# Reshaping a minibinder for a flavodoxin-like domain

The target is a flavodoxin-like domain-containing protein from Verrucomicrobiales.

Target sequence: MRINDSILILYASQTGTAEDLAKDTEEQLVELGYIVRCLDCYDTNPTFLREHKTCILIASTWADGDPPDDAETFYNDLENNKNLDLSHLRFAVFGLGDSAYEQFNECGKNFDRMLKERGGSRILPRVDCDVDMDAPFDQWVKNLTKRLAIDIVGHC

Starting minibinder: PLSLAERIREIRRQFRRRLQAALRKARESAKTKKPPPPDVVRQIRRKQKPKQAAAILRLIRESER

The two are predicted to dock like this:
Amino acid sequence: MRINDSILILYASQTGTAEDLAKDTEEQLVELGYIVRCLDCYDTNPTFLREHKTCILIASTWADGDPPDDAETFYNDLENNKNLDLSHLRFAVFGLGDSAYEQFNECGKNFDRMLKERGGSRILPRVDCDVDMDAPFDQWVKNLTKRLAIDIVGHC
Amino acid sequence: PLSLAERIREIRRQFRRRLQAALRKARESAKTKKPPPPDVVRQIRRKQKPKQAAAILRLIRESER
Repeated sequence: MRINDSILILYASQTGTAEDLAKDTEEQLVELGYIVRCLDCYDTNPTFLREHKTCILIASTWADGDPPDDAETFYNDLENNKNLDLSHLRFAVFGLGDSAYEQFNECGKNFDRMLKERGGSRILPRVDCDVDMDAPFDQWVKNLTKRLAIDIVGHC
Repeated sequence: PLSLAERIREIRRQFRRRLQAALRKARESAKTKKPPPPDVVRQIRRKQKPKQAAAILRLIRESER
């Protein structure tokens, strides 16, 4: 029952970095026995979030704080659908940015806010990661797997 | 001792670092605070993504020997 409740990983990637981190996350969760579905935001829409109890969102920020090009529709649809009820959803956002640009992690911050505003519950604090991502990402996956393990035991 | 999965993650780290370095050089060459244009990003990705995929595939094939 709990194992069959697949974890949704969504990525919003311009350069391929968020995609790579999402696939790295997927591989680690699958190794631990979770059923995972990893999708580009391009290939889905926000109403799909109603079909999962847990969503992991890895999002980069692009020019002027905008979402990646391929995630623009998903981002705008989520922003415009203020009545989307996500009160069932547990989520974590890992944001990627570059502090050399003014709008640091704006896309990840906005995704995190929009999911919360629609009733979602955070399972980890949002991360606003800079270009030196290896250690923060590794720690975030450790925190994620620890949190997911606690939640499964808690339902038993 | 590194498992296959840990070796794949190290390859992913290596290529993430290469990508970030290439993007930084492109921004510095343009002397702007804006991200590189889409054409430049696409060229960098087209050079690196097949190399990463090939490296991961080789590692998997070696583990299956």

Every structure and binding effect here is a computational prediction, not something measured in a lab.

## Along the binder's first helix

What's the binding outcome of Ala5→Ser with Leu19→Ala, both in the binder's first helix? A predicted reduction, so the starting design remains the baseline, the best design so far. Binder Ala5 only grazes target Glu31, while Leu19 rests against target Thr15. The variant cannot be placed reliably on the target. Shortening the leucine could cost packing, and serine favors helices less than alanine does, but this round cannot separate the two.

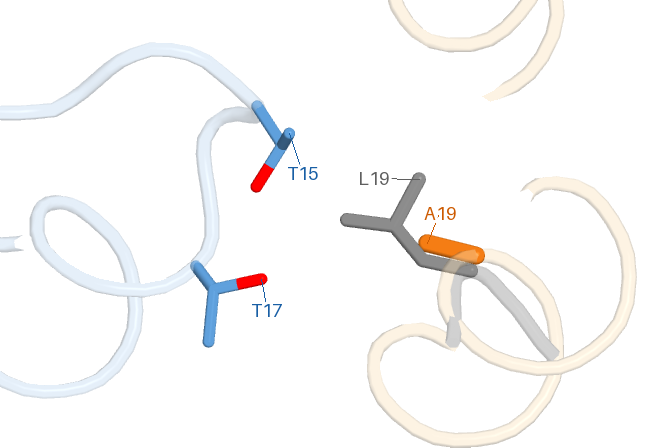
Leu19→Ala near target Thr15 and Thr17, with the old side chain in gray, the new one in orange and target residues in blue. Throughout, dashed lines are the polar contacts of just the one model drawn; a bond that most other predictions lack is treated as absent in the text.

What does Arg13→Trp do to affinity for the target? It sharply reduces predicted affinity, and the mutation is dropped. In the baseline, binder Arg13 lies against target Asp134 and forms a salt bridge, a pairing of opposite charges, with Asp138. With tryptophan, no trustworthy binding pose emerges. A bulky, uncharged ring is probably a poor partner for these carboxylates.

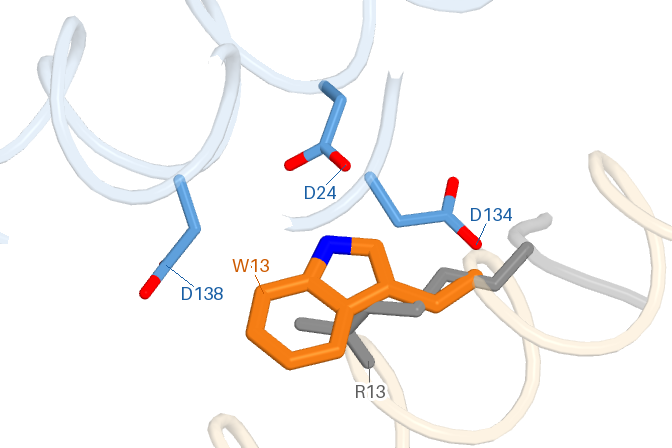
Arg13→Trp with target Asp24, Asp134 and Asp138.

Verdict on Arg13→Phe with Leu19→Glu? Strongly detrimental in the prediction, and neither is kept. The binder loses the arginine that pairs with target Asp138 and swaps the leucine on target Thr15 for a negative charge, leaving its position uncertain. Both changes make it less positive opposite an acidic surface, so either could contribute.

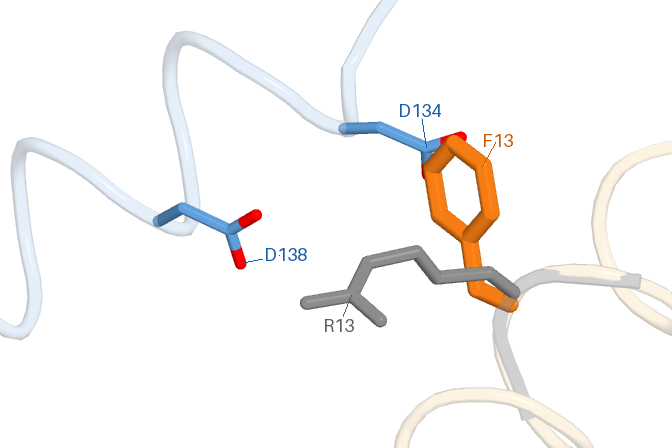
Arg13→Phe near target Asp134 and Asp138, with the variant laid onto the earlier design's pose.

How does Leu19→Thr alone change binding? It leaves predicted binding about as is, and the baseline stays. Where leucine sits against target Thr15, the shorter threonine just brushes Thr15 and Thr17. Target Asp20 loses its salt bridges to binder Arg12 and Arg16 and its hydrogen bond to Gln52, though Arg16 now leans against it. The contacts do not explain why this costs so little, but a large hydrophobic side chain seems dispensable here.

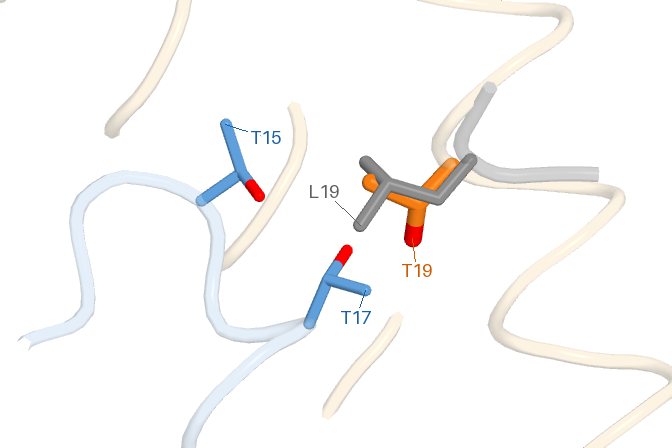
Leu19→Thr beside target Thr15 and Thr17.

What comes of Arg12→Lys? A reduction in predicted binding, so arginine stays. Binder Arg12 lies across target Asp20 and Asp24 and makes salt bridges with Asp20 and Glu27. Lysine keeps the charge, yet the variant has no dependable pose. Arginine's broad guanidinium group can hydrogen-bond in several directions, and lysine's compact tip may be unable to span these separate acids.

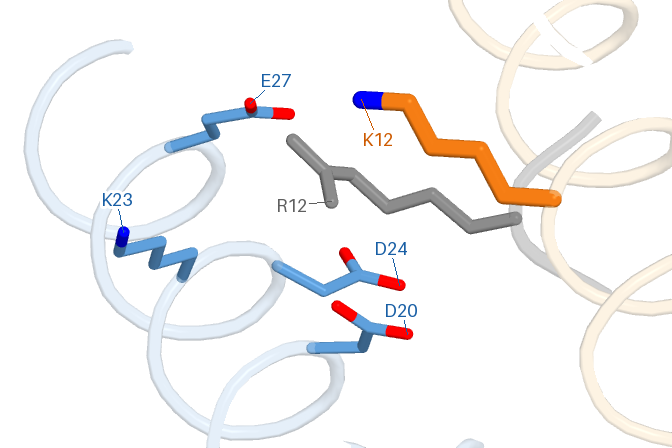
Arg12→Lys among target Asp20, Lys23, Asp24 and Glu27.

## The first helix and the loop beyond it

What does Arg27→Lys, farther along the same helix, do to affinity? It leaves predicted affinity much the same and is not adopted. Binder Arg27 rests on target Tyr101, and lysine keeps that contact while adding a salt bridge to target Asp98. Either long, positive side chain seems to serve, and an extra charge pair need not bring a net gain.

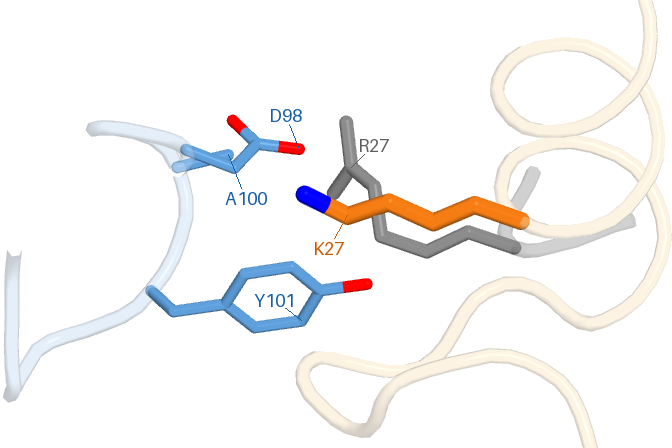
Arg27→Lys with target Asp98, Ala100 and Tyr101.

Verdict on Arg13→Thr? Highly detrimental to predicted binding, so the baseline holds. Threonine has neither the reach nor the charge to replace this binder arginine at target Asp134 and Asp138, and the model finds no convincing arrangement of the complex. Since small, polar threonine fares as poorly as tryptophan, the likely problem is the missing arginine more than the size of its replacement.

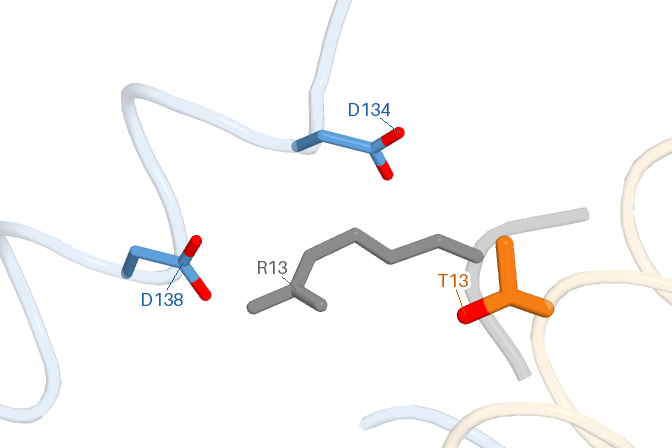
Arg13→Thr opposite target Asp134 and Asp138.

How does Lys33→Phe, in the binder's loop, change binding? It erodes predicted binding and is set aside. The lysine makes only glancing contact with target Ala100 and Tyr101, and the phenylalanine variant has no reliable pose. Such light contact hardly explains the loss, though the positive charge may help attract the acidic target from a distance.

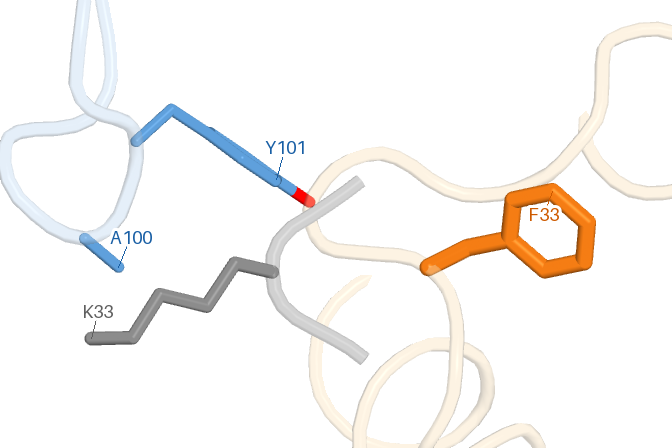
Lys33→Phe near target Ala100 and Tyr101, with the variant overlaid on the earlier design's pose.

## Around the bend between the helices

What's the outcome of Pro38→Lys, at the start of the binder's second helix? A predicted improvement, and it becomes the new baseline. Proline has no lasting contact with the target, whereas lysine lies against target Asp69 and forms a salt bridge with it. Elsewhere, binder Arg16 settles against target Asp20, and binder Arg45 loses its hydrogen bond to the backbone of target Thr15. The gain plausibly comes from reaching a previously unused acid.

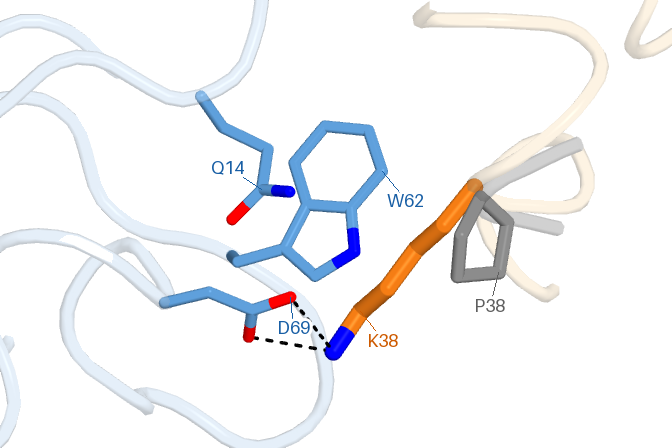
Pro38→Lys with target Gln14, Trp62 and Asp69.

What do Leu19→Thr and Ala30→Gln together do to affinity? They raise predicted affinity, and both join Lys38 in the baseline. Binder Thr19 again trades leucine's packing for a light touch on target Thr15 and Thr17. Position 30, late in the first helix, has no steady target contact before or after, so the contacts offer no explanation. Thr19 alone was neutral, which hints at a role for Gln30, but that test predates Lys38 and the credit remains unassigned.

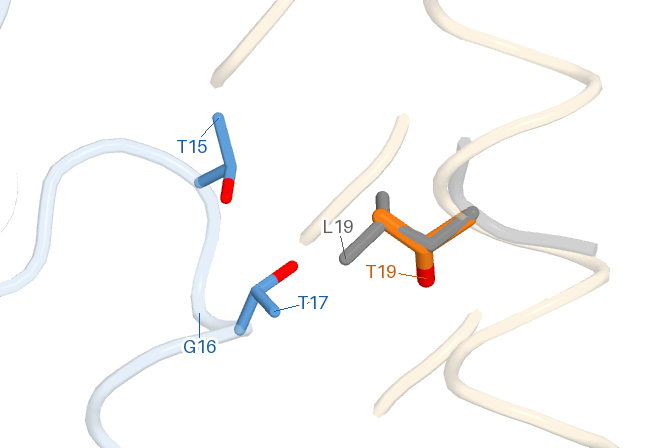
Leu19→Thr beside target Thr15, Gly16 and Thr17.

Verdict on Lys34→Gln with Pro35→Tyr, both in the binder's loop? Strongly detrimental in the model, and both are discarded. Gln34 skims target Tyr101 as lysine did, and Tyr35 meets the same target residues as proline: Trp62, Ala63 and Tyr101. Farther away, binder Arg12 and Arg16 lose their salt bridges to target Asp20, and Arg12 picks one up with Asp24. Losing proline's rigidity or lysine's charge could be responsible, even with the loop's partners unchanged.

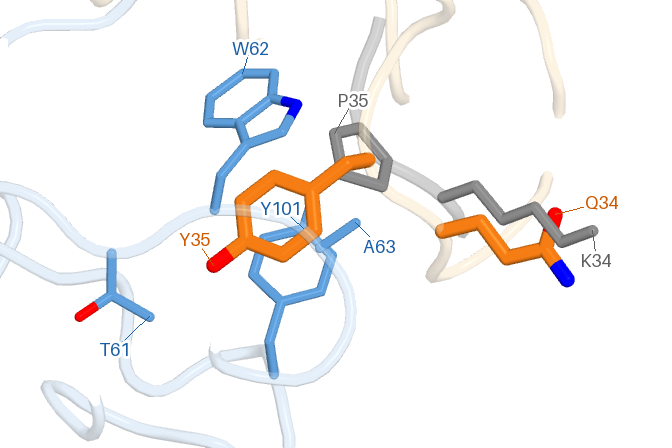
Pro35→Tyr and Lys34→Gln with target Thr61, Trp62, Ala63 and Tyr101.

## The first helix's arginines and the loop

How does Arg9→Gln change binding? It erodes predicted binding severely, so arginine stays. Binder Arg9 stretches across target Asp24 and Gln28 and forms a salt bridge with Glu31, while glutamine keeps only the Asp24 contact. Binder Arg12 and Arg16 also lose their bridges to target Asp20. New ones, from binder Arg12 to target Asp24 and Arg13 to Asp134, evidently do not compensate. Arg9's length and charge may hold this end of the helix in place.

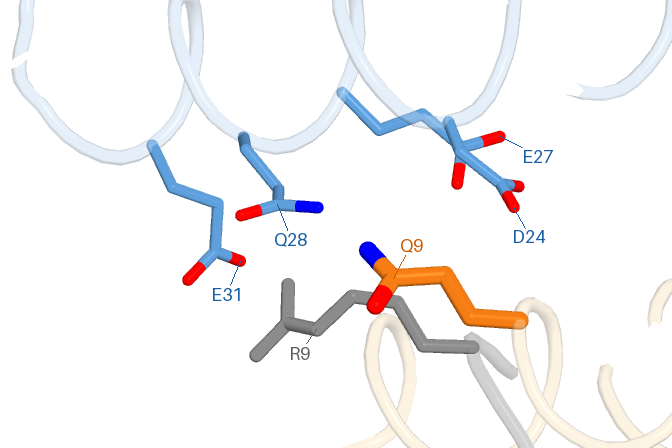
Arg9→Gln with target Asp24, Glu27, Gln28 and Glu31.

What's the binding outcome of Ala5→Leu with Arg9→Leu? A large predicted reduction, and the baseline is unchanged. Binder Leu5 reaches farther than alanine and presses against target Glu27 and Glu31. Leu9, however, keeps only target Asp24, giving up Gln28 and the Glu31 salt bridge, and binder Arg16 loses its bridge to target Asp20. The resemblance to the glutamine round points toward the missing Arg9, although Leu5 is never tested alone.

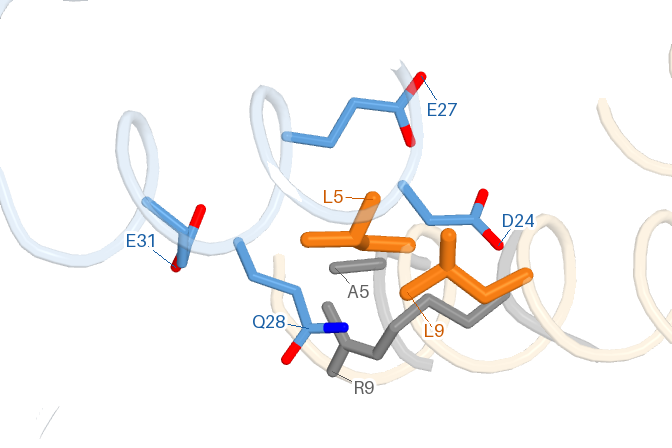
Arg9→Leu and Ala5→Leu facing target Asp24, Glu27, Gln28 and Glu31.

What do Arg17→Leu and Pro35→Phe do to affinity? They greatly reduce predicted affinity, and neither is carried forward. In the baseline, binder Arg17 pairs with target Asp134, and Pro35 nestles against target Trp62, Ala63 and Tyr101. The variant cannot be positioned with any certainty. Leucine cannot make the salt bridge, and phenylalanine may crowd or loosen the loop, but their effects are entangled.

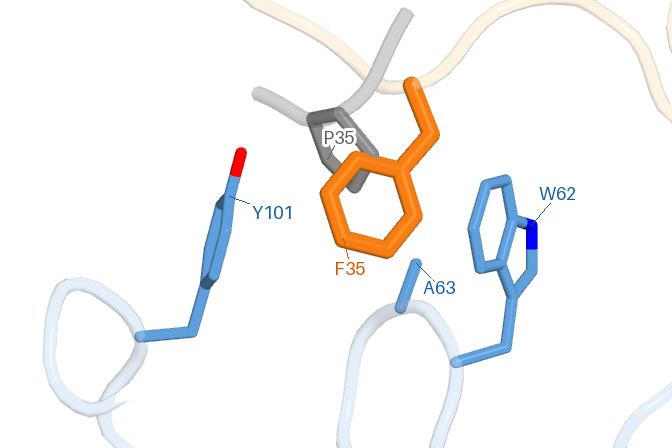
Pro35→Phe with target Trp62, Ala63 and Tyr101.

## Within the second helix

Verdict on Pro50→Ala? Beneficial in the prediction, and it enters the baseline. Neither residue at this binder position makes steady contact with the target, so any explanation is indirect. Proline within a helix lacks the backbone NH needed for normal hydrogen bonding, while alanine is an excellent helix former. A more regular helix may better present binder Arg45, Lys49 and Gln52 to the target.

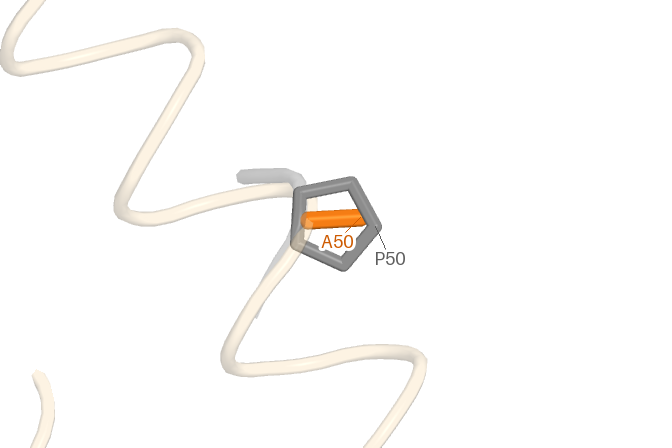
Pro50→Ala, with no target residue close enough to be drawn.

How does Asp39→Pro change binding? It leaves predicted binding essentially as is, and aspartate stays. This binder position has no persistent target contact in either form. It lies in the helix's first turn, where proline is usually tolerated, and removing a negative charge here brings no evident benefit.

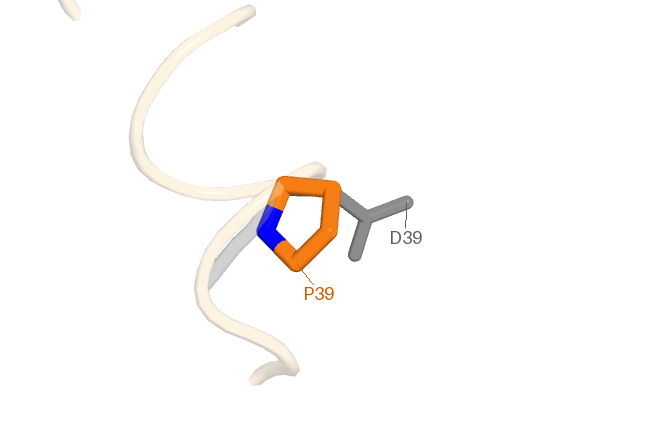
Asp39→Pro, with no target residue near enough to show.

## What the target wants

The best design overall carries Leu19→Thr, Ala30→Gln, Pro38→Lys and Pro50→Ala. It is predicted to bind far better than the starting design, with a confidently modelled interface.

Final minibinder: PLSLAERIREIRRQFRRRTQAALRKARESQKTKKPPPKDVVRQIRRKQKAKQAAAILRLIRESER

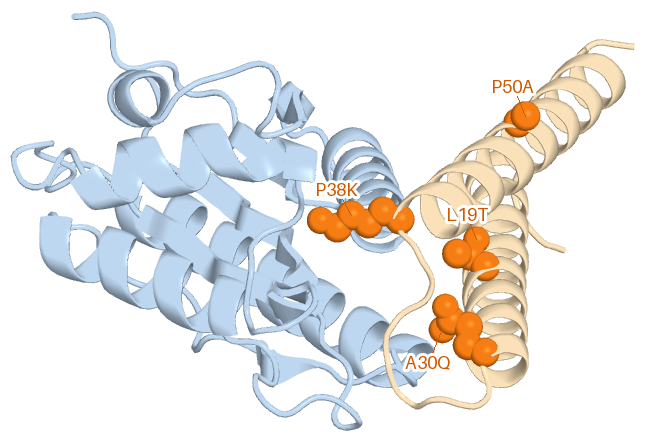
The whole final complex, with the target in pale blue, the binder in pale orange and side chains that differ from the start as orange spheres.

Above all, the predictions favor long, positive side chains facing the target's acids. In the binder's first helix, Arg9 pairs with target Glu31, Arg12 with Asp20 and Glu27, and Arg13 with Asp138. Each suffers when replaced alone, even by lysine in the case of Arg12. Binder Arg16, bridging target Asp20 and Asp24, and Arg17, bridging Asp134, complete the row, though neither is tested in isolation. Position 27, near target Asp98, accepts arginine or lysine, and position 19 tolerates a small threonine.

In the binder's loop, the predictions favor keeping Lys33 and, more tentatively, Pro35 against target Trp62, Ala63 and Tyr101. In the second helix, they favor lysine at 38 to reach target Asp69 and alanine at 50, probably for the helix's sake. Binder Val41 rests on target Gln14, Thr15 and Trp62, Arg45 and Lys49 pair with target Glu19, and Gln52 hydrogen-bonds to target Asp20, but these positions go untested.

The main thing to avoid is trading the binder's target-facing positive charges for neutral or hydrophobic side chains. Every such variant tried here is predicted to bind worse, as is every variant that introduces an aromatic ring, even where the target has rings of its own.